The target was a DUF1311 domain-containing protein from Escherichia, possibly a single domain of it. Its site combined an exposed β-strand edge with a neighbouring, largely hydrophobic helical surface near the C-terminus. The binder was a nanobody, numbered here sequentially along the chain and not by an antibody scheme.

Target sequence: MKQIIEKALTVLLMIYAGSAAAEGKVNDLCHIGNRVDKLEITNYPQGYTSPVSIDEGRLNEIYKYKVEITDLDDKESKKIVELLQMDYAEQEENVTNLRWRVNITSYQNKKCDIYFDGFGLCGKINGENVCFRHNEMIRWIESHISVFLHSVNE

Starting nanobody: QVQLQESGGGLVQAGGSLRLSCTTSGFTFNIYSMSWFRQAPGEEREFVGAINLSSGRTDYADSVKGRFTISRDNAKNTFYLQMNSLKTEDTAVYYCAALLIDRGGGGRLSATIYWGQGTQVTVSS

All structures and binding effects were model predictions, and experiments might show otherwise.

In the starting design, CDR3 ran alongside the target strand, with binder L109, A111 and I113 forming backbone hydrogen bonds to target K64, K66, E68 and T70. Binder L99, L109 and A111 lay against target F148. From the framework, F37 and W115 touched target V147 and H144, and R45 formed a salt bridge with target E76. Each variant mutated the best nanobody so far, the incumbent, and was compared with it.

I101V/T112I changed two CDR3 residues: I101 had grazed target F148 and V152, and T112 had rested on target E68. Predicted binding improved, and the variant became the incumbent. V101 settled against V152, I112 stayed on E68, and binder R103 and R108 gained hydrogen bonds to the backbone of target V152 and Y63, respectively. The shorter valine may have fitted the helix better, while isoleucine kept the β-branching that suits a strand, but neither effect was isolated.

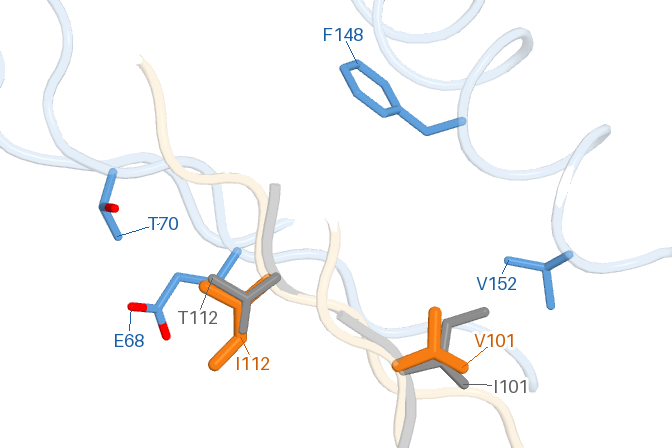
T112I and I101V near target E68, T70, F148 and V152, with old side chains gray, new ones orange and target residues blue. Dashes in these pictures mark polar contacts in a single prediction; some don't hold up in repeat predictions, and the text doesn't count them.

S55N/L99F altered a CDR2 serine with no stable target contact and the leucine lying on target F148. Predicted affinity fell sharply, and no reliable pose emerged. A rigid ring at position 99 may have crowded F148, though there were no contacts to confirm it.

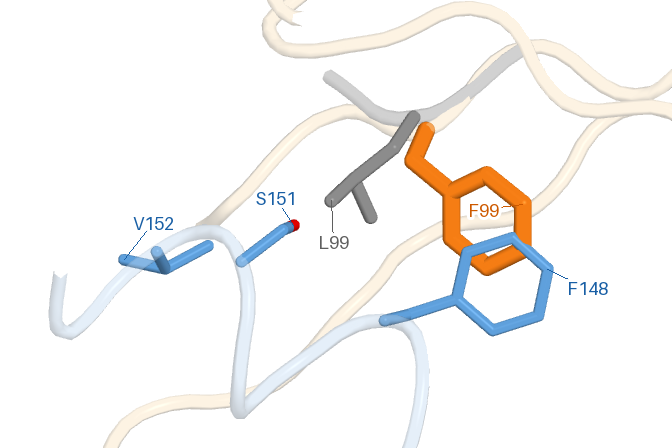
L99F overlaid on the earlier pose, beside target F148, S151 and V152.

L99F/R108Y paired the same substitution next to target F148 with replacement of R108, which had leaned on target Y63 and hydrogen-bonded to the backbone of E61 and Y63. Predicted binding was greatly reduced, and the nanobody could not be placed with confidence. The shared L99F was the natural suspect, although losing arginine's hydrogen-bond donors could also have mattered.

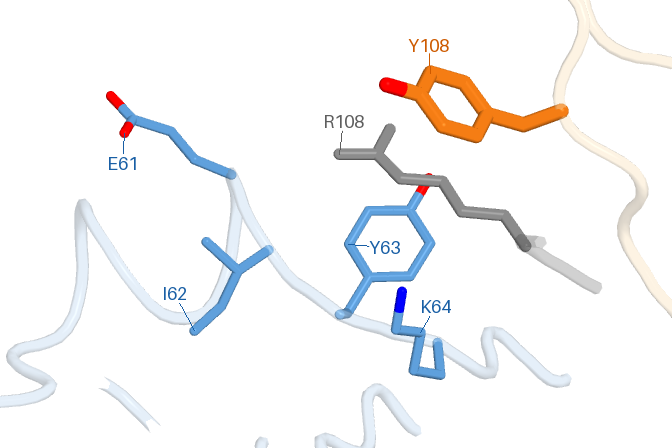
R108Y overlaid on the earlier pose, with target E61, I62, Y63 and K64.

In Y32H/L109I, the CDR1 tyrosine had touched target V152 and hydrogen-bonded to its backbone, while L109 had paired with the target strand and contacted Y65 and V152. Predicted affinity increased, and both mutations were carried forward. H32 still touched V152 without the hydrogen bond, and I109 kept the leucine's partners. The contacts did not explain the gain, though isoleucine's preference for strands may have contributed.

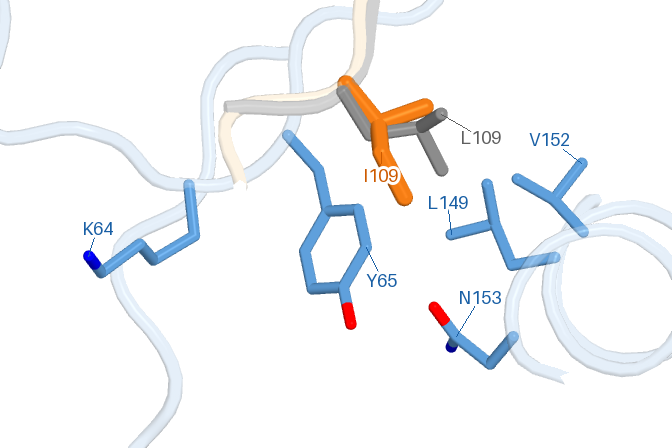
L109I among target K64, Y65, L149, V152 and N153.

V101I/I109F enlarged two residues that sat against target V152, with I109 also touching Y65. The result was a large drop in predicted affinity, with no dependable pose. Since the starting design had accommodated I101, the likelier cause was a phenylalanine too bulky for the space between strand and helix.

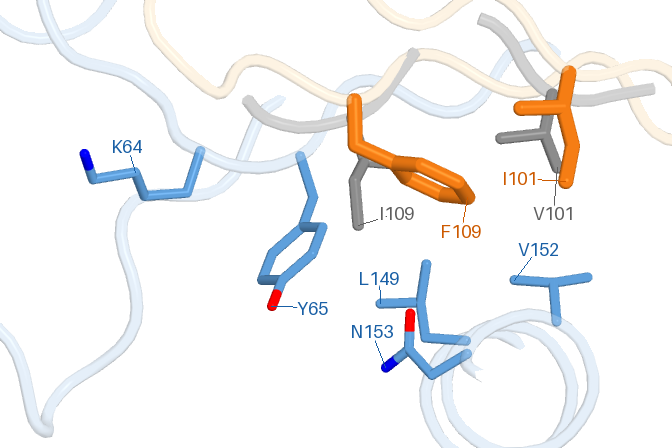
I109F and V101I with target K64, Y65, L149, V152 and N153.

S110E/A111M replaced two small residues in the paired strand. S110 had only brushed target Y63 and K66, and A111 had made backbone hydrogen bonds with target K66 and E68. Predicted binding was improved, making this the new incumbent. E110 hydrogen-bonded to Y63, while M111 kept the pairing and reached target Y65, V67, F148, L149 and V152. The flexible methionine appeared to fill a hydrophobic pocket that alanine left vacant, though E110 may have shared the credit. Elsewhere, binder F37 engaged target V147, G107 took over from G106 in bonding to target K64, and H32 eased away from target V152.

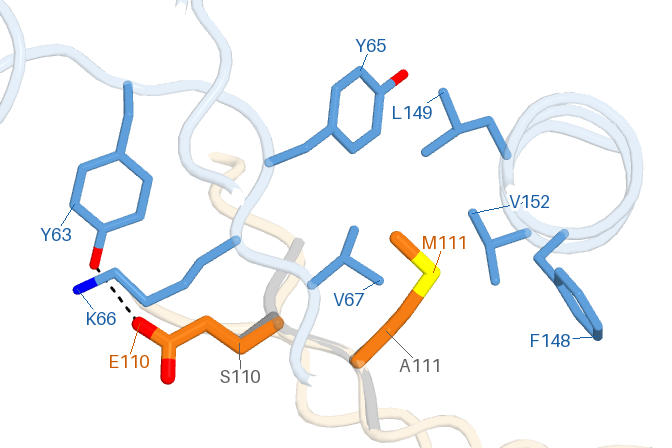
A111M and S110E among target Y63, Y65, K66, V67, F148, L149 and V152.

S35I/E110V changed a CDR1 serine at the fringe of target F148 and the glutamate bonded to target Y63. Predicted affinity decreased steeply. I35 now pressed on F148, V110 lay on target K66 and binder S33 bonded to target S151, but the Y63 bond was gone and binder I112 lost its contact with target E68. The added hydrophobic contacts apparently did not compensate, and either mutation could have been responsible.

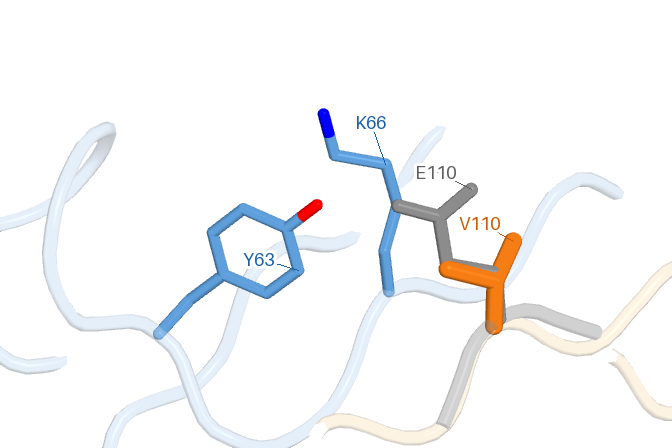
E110V beside target Y63 and K66.

R103N/I113L replaced an arginine bonded to the backbone of target V152 and an isoleucine nestled against target V67, I69 and F148. Predicted binding was reduced. N103 made no lasting contact, probably for lack of reach, while L113 kept its backbone pairing and touched I69 and F148 but no longer V67. Framework Y95 also lost a hydrogen bond to target D73. Both mutations could have contributed.

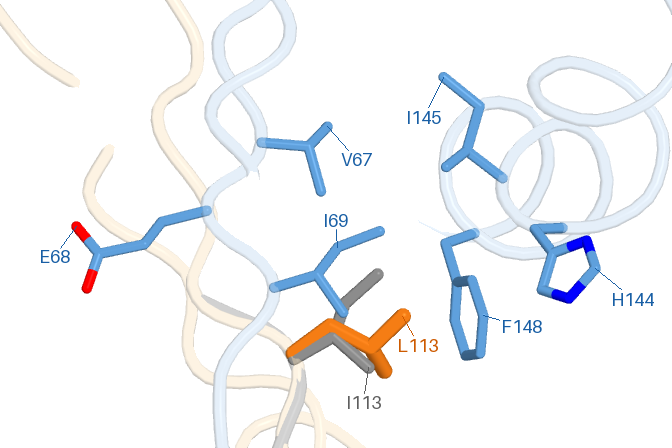
I113L with target V67, E68, I69, H144, I145 and F148.

R108Y/I109S changed adjacent residues: R108 had bonded to the backbone of target E61 and rested on Y63, and I109 had contacted target Y65 and V152. Predicted affinity dropped heavily, leaving no trustworthy pose. Serine presumably offered too little nonpolar surface to bridge strand and helix, but its effect could not be separated from that of R108Y.

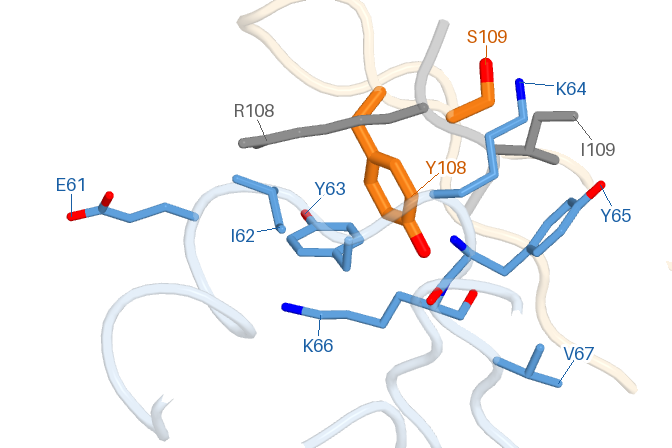
I109S and R108Y overlaid on the earlier pose, along target E61 to V67.

E110R/M111A reversed the charge of the residue bonded to target Y63 and shortened the methionine in the pocket beside target F148. Predicted affinity decreased. R110 only skimmed target Y63 and K66, and A111 retained just its backbone bonds. Binder H32 returned to target V152 and E44 gained a salt bridge with target K79, while F37 left target V147. The emptied pocket was a plausible cause, along with the lost Y63 bond.

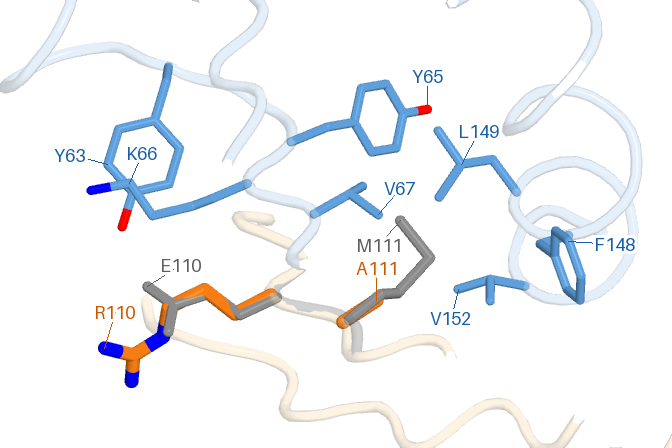
M111A and E110R with target Y63, Y65, K66, V67, F148, L149 and V152.

H32N/Y114W involved two peripheral residues, H32 lightly touching target S151 and V152, and Y114 just reaching target T70 and D71. Predicted binding was much reduced. The nanobody adopted a different pose, with W114 on target Y65 and V147 and N32 lacking a steady partner. The tryptophan's contacts therefore belonged to another arrangement and were not additions to the existing interface. Why the pose changed was unclear.

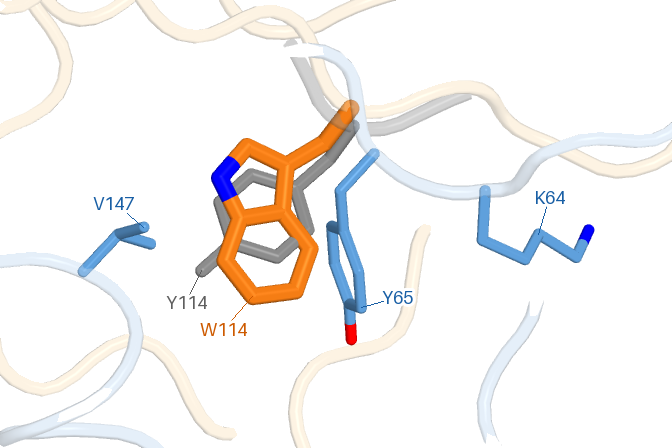
Y114W with the old binder laid onto the new pose, near target K64, Y65 and V147.

In R103Y/G107S, the arginine had bonded to the backbone of target V152, and the glycine's backbone had bonded to target K64. Predicted binding was essentially unchanged, so the incumbent stayed. Both new residues preserved those bonds. Binder R108 gained a hydrogen bond to target Y63 and I109 a contact with K64, while F37 lost target V147. Tyrosine apparently had enough reach to stand in for arginine, and the backbone bond at position 107 did not require glycine.

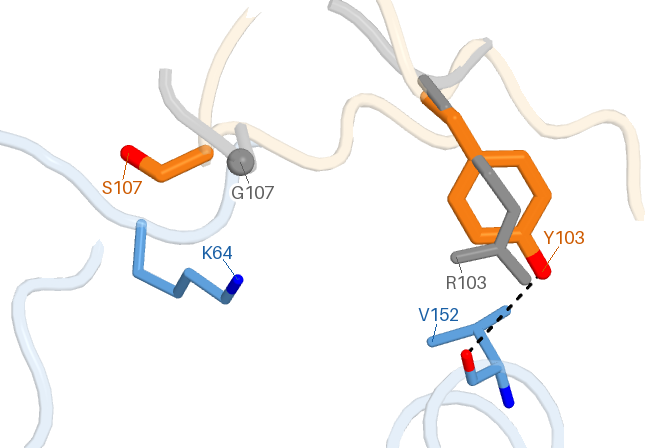
R103Y and G107S beside target K64 and V152.

L99I/I109M exchanged hydrophobic side chains at L99, which lay on target F148, and I109, which lay on target Y65 and V152. A large decrease in predicted affinity followed. Both replacements kept those partners, but the pose shifted and binder G107 lost its bond to target K64. This suggested that side-chain shape mattered at one or both positions, beyond hydrophobicity alone.

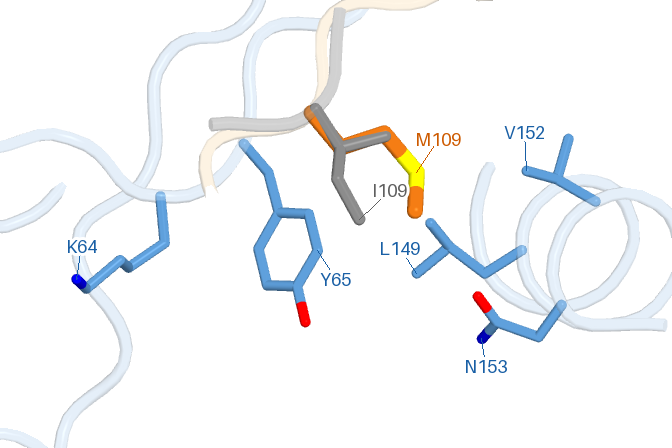
I109M among target K64, Y65, L149, V152 and N153.

R108L/E110Q removed the charges from two residues contacting target Y63, of which R108 had also bonded to the backbone of target E61. Predicted binding was strongly reduced. In a shifted pose, L108 lay on target H144 and Q110 scarcely reached target S146. The original polar contacts may have helped hold this end of CDR3 in register.

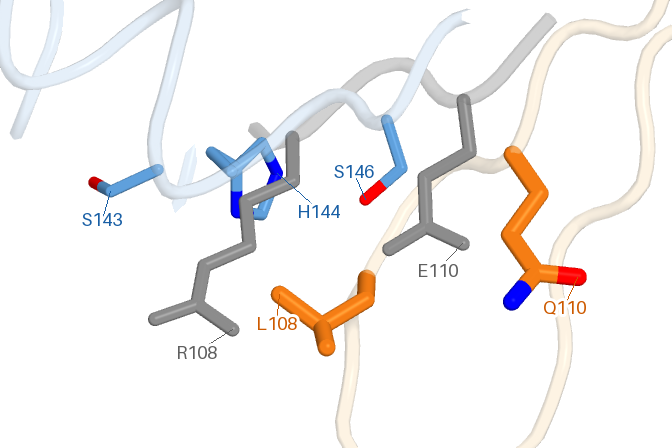
R108L and E110Q with the old binder laid onto the new pose, near target S143, H144 and S146.

E110I/M111A replaced the glutamate bonded to target Y63 and the methionine lodged between the target's strand and helix. Predicted affinity went down. I110 made only glancing contact with target Y63 and K66, and A111 kept the pairing without filling the pocket. Binder H32 regained target V152, and F37 lost target V147. Similar outcomes with arginine and isoleucine at position 110 pointed toward the shared M111A, although both variants also lacked the glutamate's hydrogen bond.

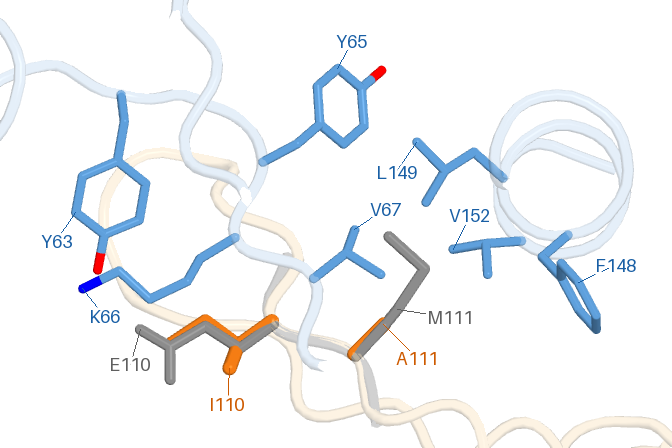
M111A and E110I with target Y63, Y65, K66, V67, F148, L149 and V152.

L99I/Y114P changed the leucine on target F148 and the tyrosine at the edge of target T70 and D71. Predicted binding was markedly reduced. The new residues had much the same contacts, but the pose moved and binder I113 came away from target I69. Proline may have distorted the end of the paired strand, and β-branching at position 99 may also have fitted poorly.

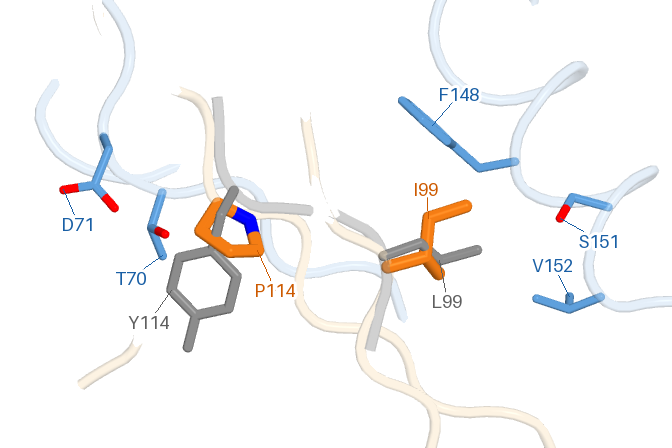
L99I and Y114P near target T70, D71, F148, S151 and V152.

L99V/I109Q shortened the leucine against target F148 and put a polar residue where isoleucine had met target Y65 and V152. Predicted affinity fell far below the incumbent's. V99 touched F148 and V152, while Q109 kept the pairing and Y65 but traded V152 for a hydrogen bond to target N153. Binder S33 and N52 gained bonds to target S151, whereas G107 lost target K64 and M111 lost V152. The new polar contacts seemed a poor exchange for hydrophobic packing by the paired strand.

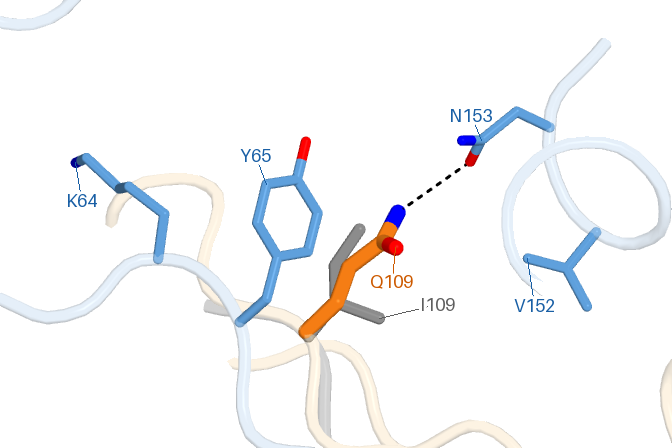
I109Q beside target K64, Y65, V152 and N153.

M111A/I113L altered two residues that had both touched target V67 and F148, with M111 also reaching target Y65, L149 and V152. Predicted binding was greatly reduced. The backbone pairing survived and L113 contacted target I69 and F148, but neither residue held V67. Binder H32 regained V152, and E44 formed a salt bridge with target K79. The loss exceeded those of the other variants carrying either mutation, consistent with two packing defects adding up.

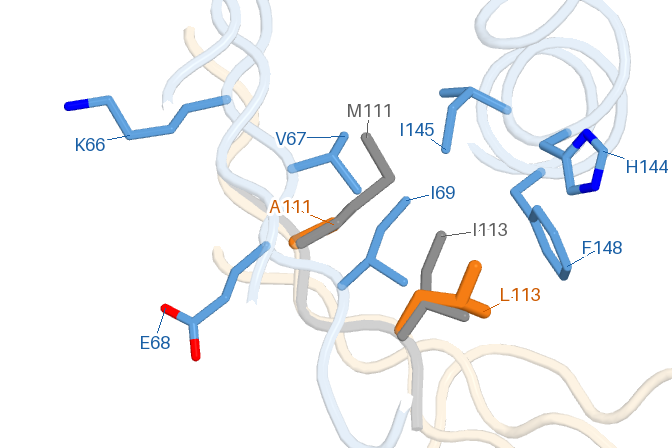
I113L and M111A with target K66, V67, E68, I69, H144, I145 and F148.

The best design overall was the incumbent established by S110E/A111M. It carried Y32H/I101V/L109I/S110E/A111M/T112I, had a confidently modelled interface, and showed much better predicted binding than the start.

Final nanobody: QVQLQESGGGLVQAGGSLRLSCTTSGFTFNIHSMSWFRQAPGEEREFVGAINLSSGRTDYADSVKGRFTISRDNAKNTFYLQMNSLKTEDTAVYYCAALLVDRGGGGRIEMIIYWGQGTQVTVSS

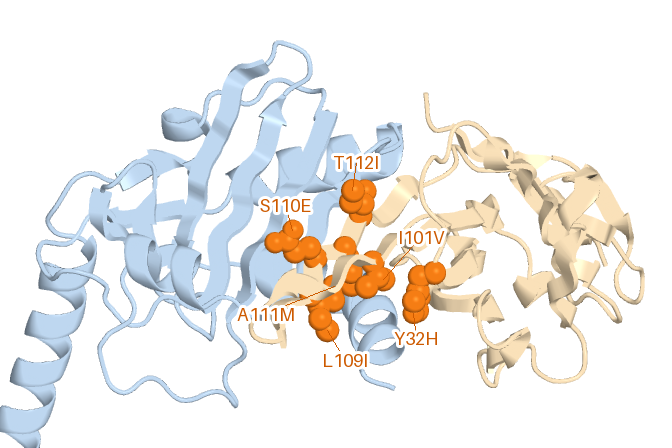
The whole final complex, with the target pale blue, the binder pale orange and side chains that differ from the start as orange spheres.

Taken together, the predictions favored a CDR3 that paired its backbone with target K64, K66, E68 and T70 and turned alternating hydrophobic side chains toward the helix. The preferred binder residues were isoleucine at 109 against target Y65 and V152, a long, flexible methionine at 111 in the pocket, and isoleucine at 113 against target V67, I69 and F148. Binder L99 and V101 covered target F148 and V152, I112 lay on target E68, and R108 and E110 supplied polar contacts around target E61 and Y63. Framework aromatics F37, F47 and W115 covered target V147 and F148, while R45 paired with the acidic target residues D73 and E76. Binder positions 103 and 107 tolerated a pair of substitutions that preserved their hydrogen bonds.

The predictions disfavored variants with alanine at 111, leucine at 113, a replacement for L99, R108 or E110, tryptophan or proline at 114, or an aromatic, polar or longer side chain at 109. Because mutations came in pairs, each preference remained an inference. Extra peripheral contacts generally did not restore predicted affinity once the close packing between the target's strand and helix had been disturbed.